# Mutating a nanobody against a PadR family regulator

The target is a PadR family transcriptional regulator from Xanthomonadales.

Target sequence: MMSHEDNSLGAARRSQLLKGLAELAVLSAMRDGPQYGLSIVDRLKQEAGLDVAEGSIYPLLHRLEKAGSVRAEWLLVDGERPRKYYELTDSGRSDLAAVTNEWSRISRSLTEFLQRRVRHDAK

Starting nanobody, numbered sequentially rather than by an antibody scheme: QVQLQESGGGLVQPGGSLRLSCAASGFTSKLWAMRWYRQAPGEEREFVAFIFGKRDRTNYADSVKGRFTISRDNGKNTLYLQMNSLKPEDTAVYFCVAEEKPRPPSWGQGTQVTVSS

Co-folded model of the target and the binder:
């Protein structure tokens, strides 16, 4: 049974490993049309098992908007605070495809590399 | 909180048309974002169309573009999907989805559309 401190260290290491995947995850969360920013966070947690902090997701969305991969729209609703919705542009859909392909290559190569030492040592 | 009821599904021959409706109730503010999804047996849920914002901006999945039209009433509480030139590949359960508050979106129970000769 792992202690509380061990769980905290394991969570920090998992977060560090997933840091490079944030763009892929966020782009993927928007493939079905406009998403409210907090819905992106929930979707990543529920569908991909990724706990991305709210403070991390909005700077990323801003960068993607500046890069032309994402567009945003403010929706004003009577009696409610404004909501900002985010959507992939055509360029953003191309970016999602490209990043997905690169991830497939990297994940396959890294998995093979990590398993090679076990096979060579078993000689 | 938001209740969604789809209707208008059925059996239709290839090339035919159907109009789906989705009645929304139990919301406290306007439903600015509404969507149609569909799910064929053994497949993952697929996006079909959305309608969004004050001006009812729309977009469609490539597979239905030019054949399907999403719309809604002025009160934004009844969502429609006009489906023309139906193909066997359109056979699925169609779901209405609406978002009043973040997390989670509200889903209807679905209406079956079957395109078969």
């Amino acid at each position: 049974m792992m202690s509380h401190e061990d769980n905290s260290l394991g969570a920090a290491r998992r977060s560090q490993l997933l840091k490079g995947l944030a763009e892929l995850a966020v782009l993927s969360a928007m493939r079905d049309g406009p998403q409210y920013g907090l819905s992106i966070v929930d979707r990543l947690k529920q569908e991909a098992g990724l706990d991305v902090a709210e403070g991390s997701i909005y700077p990323l969305l801003h960068r993607l908007e500046k890069a032309g991969s994402v567009r945003a729209e403010w929706l004003l609703v009577d009696g409610e605070r404004p909501r900002k919705y985010y959507e992939l542009t055509d360029s953003g859909r191309s970016d999602l495809a490209a990043v997905t392909n690169e991830w497939s290559r990297i994940s396959r190569s890294l998995t093979e590399f990590l398993q090679r030492r076990v096979r060579h040592d078993a000689k | 909180q938001v209740q969604l009821q789809e209707s208008g599904g059925g059996l239709v021959q290839p090339g035919g048309s159907l109009r789906l409706s989705c009645a929304a109730s139990g919301f406290t503010s306007k439903l600015w974002a509404m969507r149609w999804y569909r799910q064929a047996p053994g497949e993952e849920r697929e996006f079909v169309a959305f309608i969004f914002g004050k001006r009812d901006r729309t977009n469609y999945a490539d597979s239905v573009k030019g054949r399907f039209t999403i719309s809604r009433d002025n009160g934004k509480n009844t969502l429609y999907l006009q489906m023309n030139s139906l193909k066997p590949e359109d056979t699925a359960v169609y779901f209405c989805v609406a978002e009043e508050k973040p997390r989670p979106p509200s889903w209807g129970q679905g209406t079956q559309v079957t395109v078969s000769s």

Every structure and effect here comes from comparing computer-predicted complexes, and none is measured.

## A33I

I only have budget for candidates predicted to improve binding. Does A33I qualify?

It qualifies; predicted binding goes up, and this candidate becomes the baseline. The binder's A33, in CDR1, only grazes the target's Y85. Isoleucine reaches far enough to rest against P34, in a target loop. A proline ring offers a nonpolar surface, so the gain probably comes from covering it with a larger hydrophobic side chain.

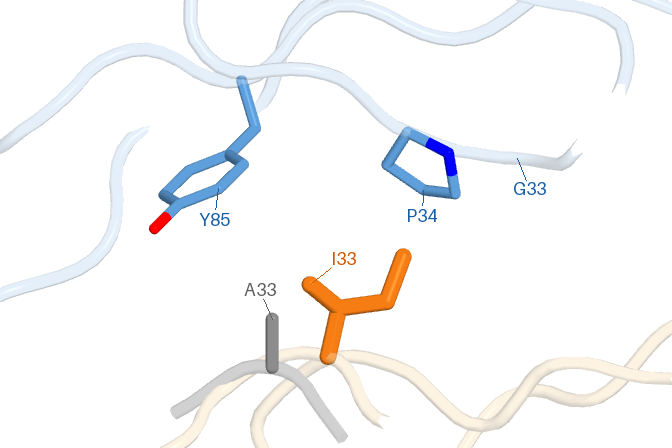
A33I is shown near the target's G33, P34 and Y85, with the old side chain gray, the new one orange and target residues blue. Only one of the repeated predictions is pictured each time, with dashes for its possible hydrogen bonds; the description keeps to bonds found in a majority of the models.

## F50I

If F50I were adopted, would it be worth keeping for binding purposes?

No, predicted binding declines, so the baseline keeps F50. This CDR2 phenylalanine lies across the target's D32, G33 and P34, whereas isoleucine covers only G33 and P34. The binder's R35 and Y37 also lose their hydrogen bonds to D32, and its I33 trades the target's P34 for Y36. New contacts from CDR3 to the target's Y36 and R83 do not make up the difference. A broad, flat ring seems to seat this loop better than a branched chain does.

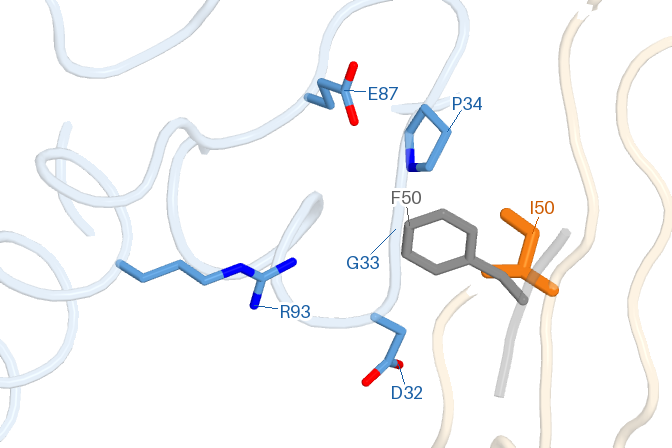
F50I is shown with the target's D32, G33, P34, E87 and R93.

## R35W and K101P

Do R35W and K101P together leave the predicted affinity intact?

No, predicted affinity actually increases, and both enter the baseline. In CDR1, R35 hydrogen-bonds to the target backbone at D32 and P34, and tryptophan keeps only the D32 bond. In CDR3, K101 lies against the target's Y36, R83 and Y85. Proline retains the first two contacts and adds a hydrogen bond from its backbone to R83. Elsewhere, the binder's S29 bonds to the target's E80, and W32 settles against the target's Y85.

Two flexible, charged side chains give way to stiffer neutral ones, which may help organize the binding surface. Neither mutation is tried alone, so the credit belongs to the pair.

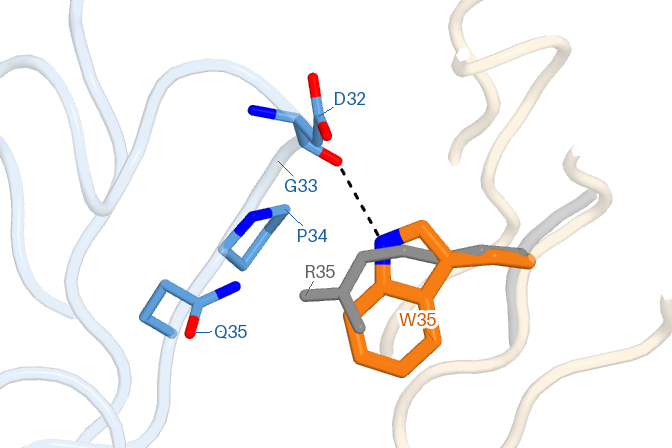
R35W is shown beside the target's D32, G33, P34 and Q35.

## F52M

On a budget limited to predicted improvements, does F52M make the cut?

It doesn't; predicted binding falls sharply, and F52 stays. This CDR2 ring sits against the target's P34, L75 and Y85, a hydrophobic patch where a loop meets the strands. With methionine, the binder cannot be placed reliably, so there are no new contacts to read. Methionine is also nonpolar, which suggests that the patch needs the shape of the ring as well as its greasiness.

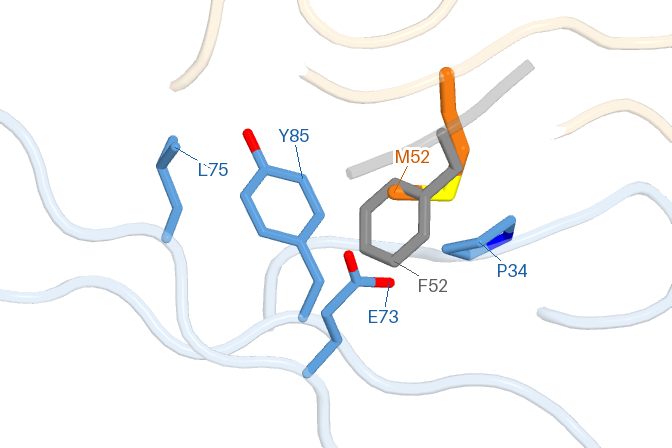
F52M is shown with the target's P34, E73, L75 and Y85.

## K54S

Would K54S be worth keeping for the sake of binding?

Not especially; predicted binding barely changes, and the baseline keeps K54. Lysine and serine at this CDR2 position both just brush the target's L75. The binder's P101 loses its contact with the target's R83, at no evident cost. In this baseline, the lysine's length and charge appear to contribute little.

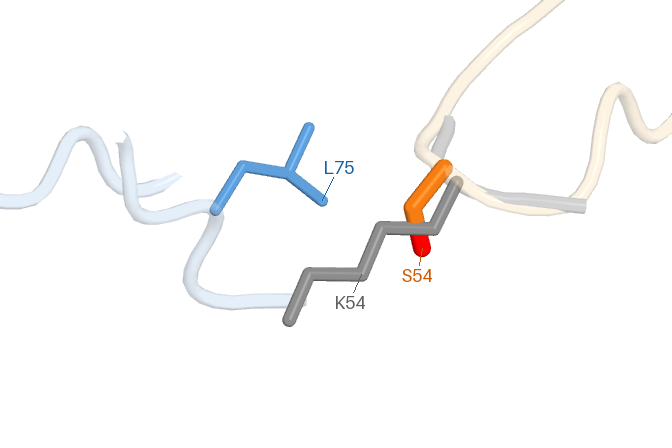
K54S is shown near the target's L75.

## F52L

Is the predicted affinity intact after F52L?

No, predicted affinity drops steeply, and the mutation is discarded. The binder's F52 spans the target's P34, L75 and Y85, but leucine yields no trustworthy arrangement of the complex. A second aliphatic side chain thus fails to stand in for the ring, strengthening the inference that a flat aromatic face matters here.

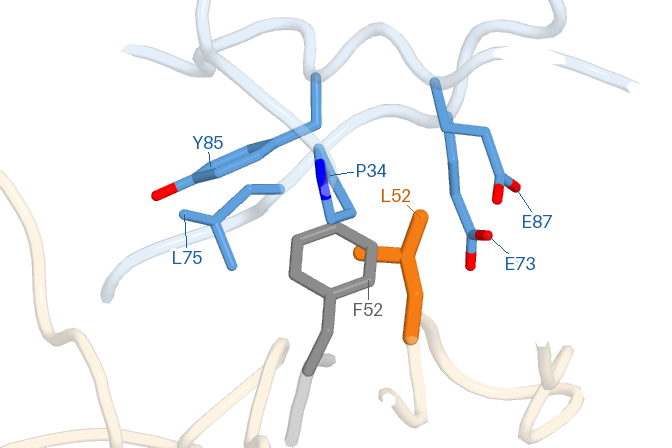
F52L is shown with the target's P34, E73, L75, Y85 and E87.

## S29E and P101F

If only predicted gains earn a place, does S29E with P101F qualify?

It doesn't; predicted binding goes down, and neither is kept. The binder's S29, in CDR1, hydrogen-bonds to the target's E80 and R83. Glutamate instead lies against V77 and D78 and bonds to the D78 backbone, bringing two negative charges close together.

Phenylalanine at binder position 101 keeps the target's Y36 and R83 and adds V77, but lacks the proline's backbone bond to R83. The binder's K54 gains contact with L75, while W32 loses V77 and Y85, and E99 loses its bond to the target's S39. Charge repulsion and displacement of W32 are both plausible causes, and the mutations cannot be judged separately.

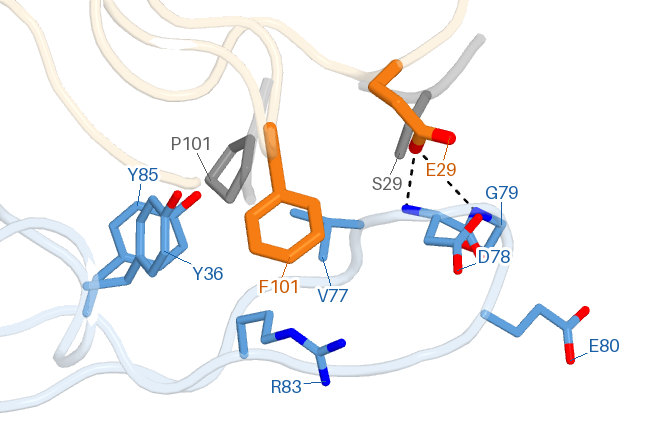
P101F and S29E are shown with the target's Y36, V77, D78, G79, E80, R83 and Y85.

## I33L

If I33L were adopted, would binding be expected to benefit?

No, predicted binding declines, so I33 remains. Both isomers rest against the target's P34, and the only contact lost is the hydrogen bond from the binder's S29 to the target's E80. Isoleucine branches closer to the backbone and may hold CDR1 differently, but the contacts do not clearly explain the decline.

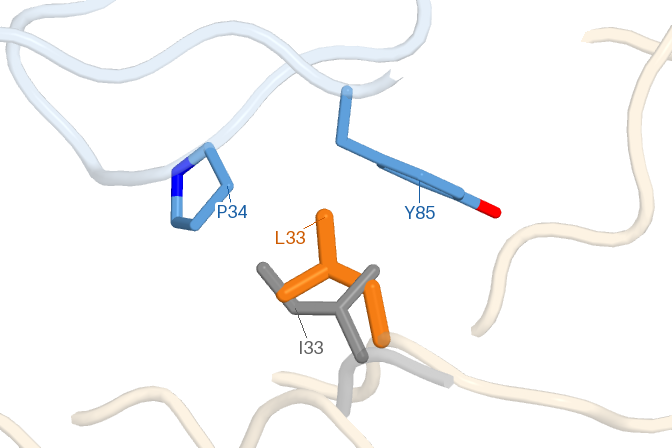
I33L is shown beside the target's P34 and Y85.

## F52Y and N59S

Does the predicted affinity hold steady with F52Y and N59S?

No, predicted affinity drops a long way, and the baseline is unchanged. Both positions are in CDR2, where F52 covers the target's P34, L75 and Y85, and N59 only skims its R93. The candidate has no dependable modelled placement. Tyrosine keeps the ring but adds a hydroxyl that may fit poorly in this patch. The other substitutions at position 52 make it the likelier culprit, though N59S cannot be cleared.

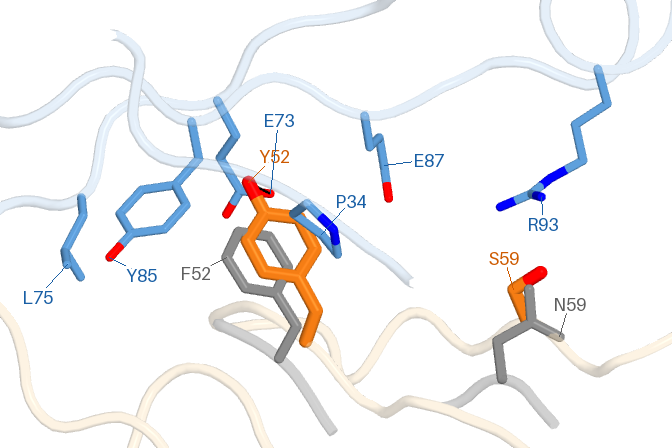
F52Y and N59S are shown with the target's P34, E73, L75, Y85, E87 and R93.

## F50S and F52I

My budget covers only predicted improvements. Does F50S with F52I qualify?

It doesn't; predicted binding falls heavily, and both phenylalanines stay. Between them, these binder rings cover the target's D32 to P34, L75 and Y85. With a small polar serine and a branched isoleucine in their place, it is uncertain where the binder would sit. The pair probably removes too much of the central contact surface, in line with the single mutations at each position.

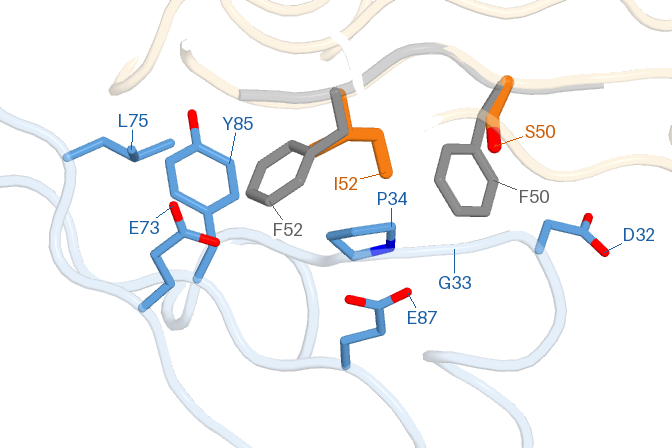
F52I and F50S are laid onto the baseline's pose, with the target's D32, G33, P34, E73, L75, Y85 and E87.

## S29T and F50S

Would S29T and F50S be worth adopting together for binding purposes?

No, predicted binding declines greatly, and neither is carried forward. Threonine at binder position 29 gives up the serine's bonds to the target's E80 and R83, instead touching V77 and D78 and bonding to the V77 backbone. Serine at position 50 hardly reaches the target's D32 to P34, which the phenylalanine covers.

The binder's W32 swaps its V77 contact for a bond to the L76 backbone, while F52 and K54 gain contacts with the target's E87 and L75, respectively. Uncovering the D32 loop is a likely cost, given F50I, but S29T may contribute too.

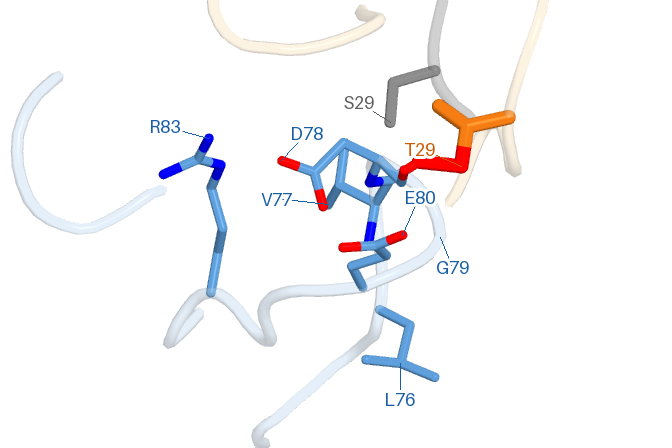
S29T is shown with the target's L76, V77, D78, G79, E80 and R83.

## W32I and I33V

Do W32I and I33V leave the modelled affinity where it is?

No, modelled affinity drops sharply, so the baseline retains W32 and I33. The binder's tryptophan spans the target's L75, V77 and Y85, and isoleucine misses V77. Next door, valine loses the target's P34 and only grazes Y85, much like the original alanine. Both CDR1 side chains stay hydrophobic but shrink, so lost reach is the probable cause, with the share of each unknown.

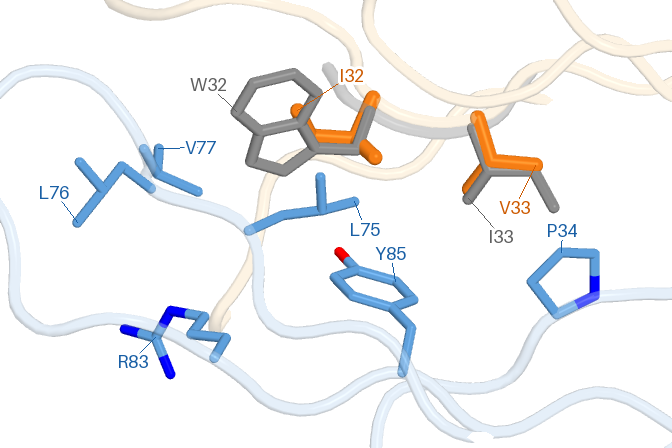
W32I and I33V are shown with the target's P34, L75, L76, V77, R83 and Y85.

## W35F and F50I

With room only for predicted gains, can I include W35F with F50I?

No; predicted binding goes far down, and the pair is dropped. The binder's W35 hydrogen-bonds to the target's D32 backbone, while F50 covers D32 to P34. The candidate's position on the target is unresolved. Phenylalanine lacks the ring NH that lets tryptophan donate a hydrogen bond. Since F50I alone causes a smaller predicted loss, albeit in an earlier baseline, weakening both holds on this loop may compound the damage.

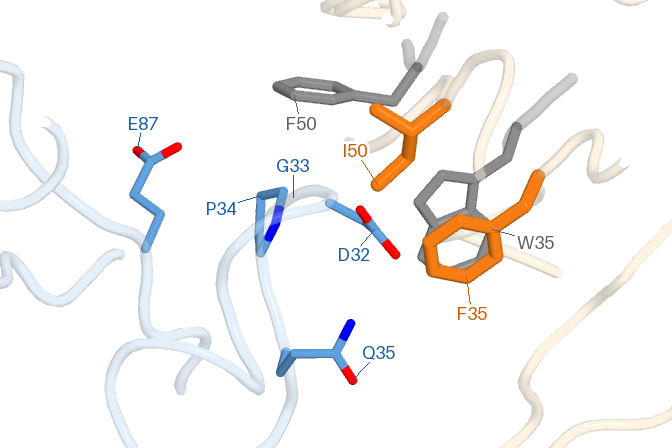
F50I and W35F are shown with the target's D32, G33, P34, Q35 and E87.

## S29D and P101D

If S29D and P101D were adopted, would they be worth keeping?

No, predicted binding declines steeply, and the baseline stands. The binder's D29 leaves the serine's partners, the target's E80 and R83, and bonds to the backbone of D78 and G79, close to the negative charge of D78. Its D101 lacks the proline's backbone bond but forms a salt bridge with the target's R83, hydrogen-bonds to Y36 and touches V77.

As with S29E and P101F, the binder's W32 loses V77 and Y85, and E99 loses the target's S39. New W32 and K54 contacts with the target's L76 and L75 do not compensate. An attractive salt bridge apparently cannot offset these disruptions, whichever mutation causes them.

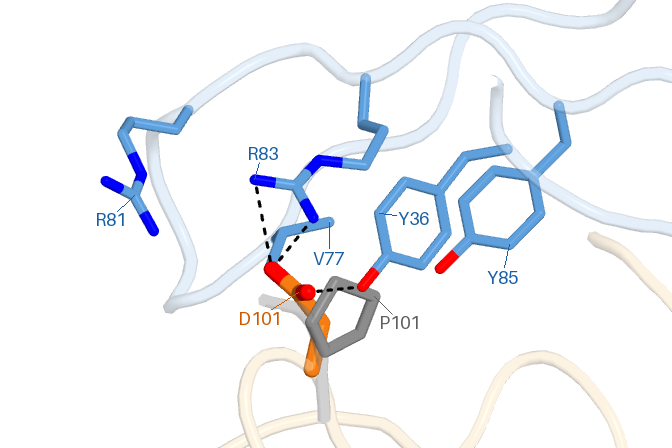
P101D is shown with the target's Y36, V77, R81, R83 and Y85.

## K30S and P105W

Is the predicted affinity unchanged by K30S and P105W?

No, predicted affinity rises, and both join the baseline. In CDR1, K30 only brushes the target's V77 and R83. Serine bonds to E80 and R83 through its backbone and makes a further bond to E80, a partner that the binder's S29 now gives up. In CDR3, P105 has no consistent contact, whereas tryptophan lies against R43 on a target helix.

The binder's W32 also gains the target's R83, and K54 bonds to the L76 backbone. A small serine may let CDR1 approach more closely, and an indole ring suits the flat, charged end of an arginine. Either or both could account for the gain.

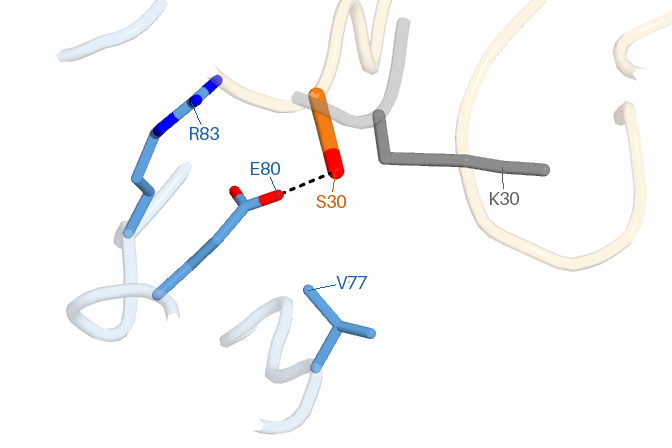
K30S is shown with the target's V77, E80 and R83.

## D56G

I can only afford mutations predicted to strengthen binding. Is D56G one?

It isn't; predicted binding goes down, and D56 stays. Neither aspartate nor glycine at this CDR2 position touches the target consistently, so the contacts offer no explanation. One possibility is that glycine loosens the loop carrying the binder's F52 and R57.

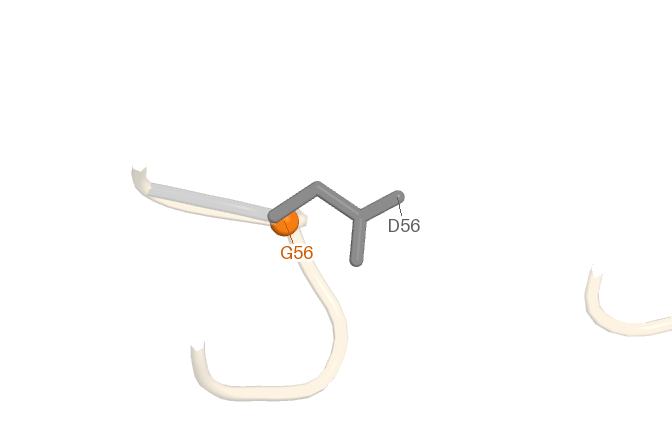
D56G is shown with no target residue near enough to draw.

## G53V and E99N

Would G53V and E99N be worth keeping for binding purposes?

No, predicted binding declines severely, and neither is kept. In CDR2, G53 lightly touches the target's L75, while valine makes no lasting contact. In CDR3, asparagine preserves the glutamate's hydrogen bond to the target's S39 and adds contact with Y36.

The binder's K54 trades its L76 backbone bond for contact with L75, R55 takes over R57's salt bridge to the target's E73, and Y37 gains a bond to the target's R43. Valine cannot adopt all of glycine's backbone shapes and may distort CDR2, but the lost charge at position 99 could also matter.

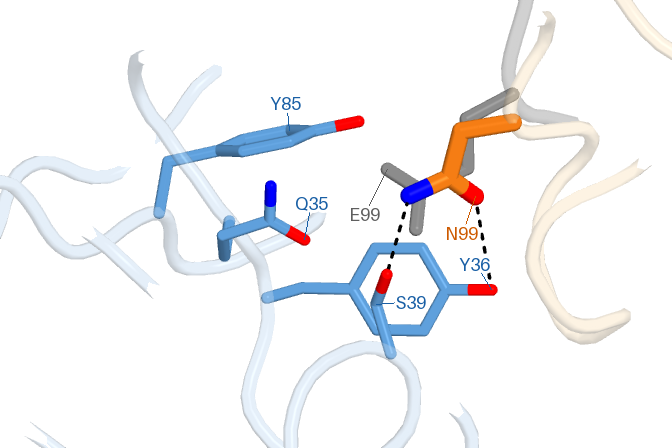
E99N is shown with the target's Q35, Y36, S39 and Y85.

## The resulting design

Which design comes out best?

It is the baseline carrying K30S, A33I, R35W, K101P and P105W. Its predicted binding is far better than that of the starting nanobody, and its interface is modelled with confidence.

Final sequence: QVQLQESGGGLVQPGGSLRLSCAASGFTSSLWIMWWYRQAPGEEREFVAFIFGKRDRTNYADSVKGRFTISRDNGKNTLYLQMNSLKPEDTAVYFCVAEEPPRPWSWGQGTQVTVSS

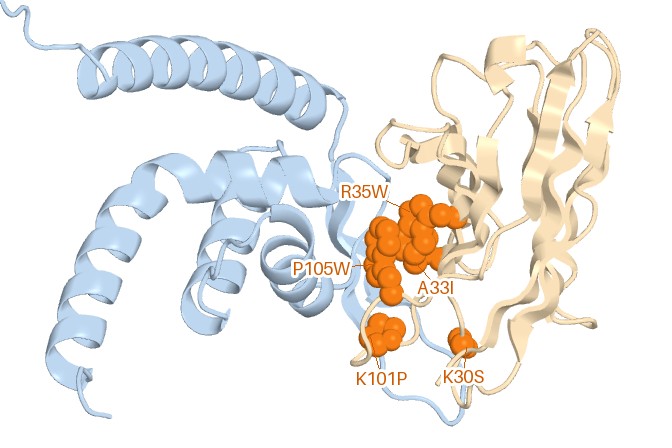
The whole final complex is shown with the target pale blue, the binder pale orange and the side chains that differ from the start as orange spheres.

## What does this target want from a binder?

The predictions favor a broad hydrophobic cover over the target's P34, L75, V77 and Y85. On the binder, that means phenylalanines at 50 and 52, tryptophan at 32 and isoleucine at 33. F52 looks especially hard to replace, since every candidate that changes it loses a reliable placement.

Around this core, they favor serines at binder positions 29 and 30 for bonding to the target's E80 and R83, and W35 for bonding to the D32 backbone. They also favor P101 against the target's Y36 and R83, and W105 against its R43. All of these rest on paired mutations. The binder's Y37 and F47 meet the target's D32, and R57 forms salt bridges with E73 and E87, though these three are never varied. The binder's E99 bonds to the target's S39.

The predictions argue against shrinking the core side chains, swapping its rings for aliphatic chains, or placing an acid at binder position 29, near the target's D78. They also suggest leaving the binder's G53 and D56 alone, even though these make little or no contact.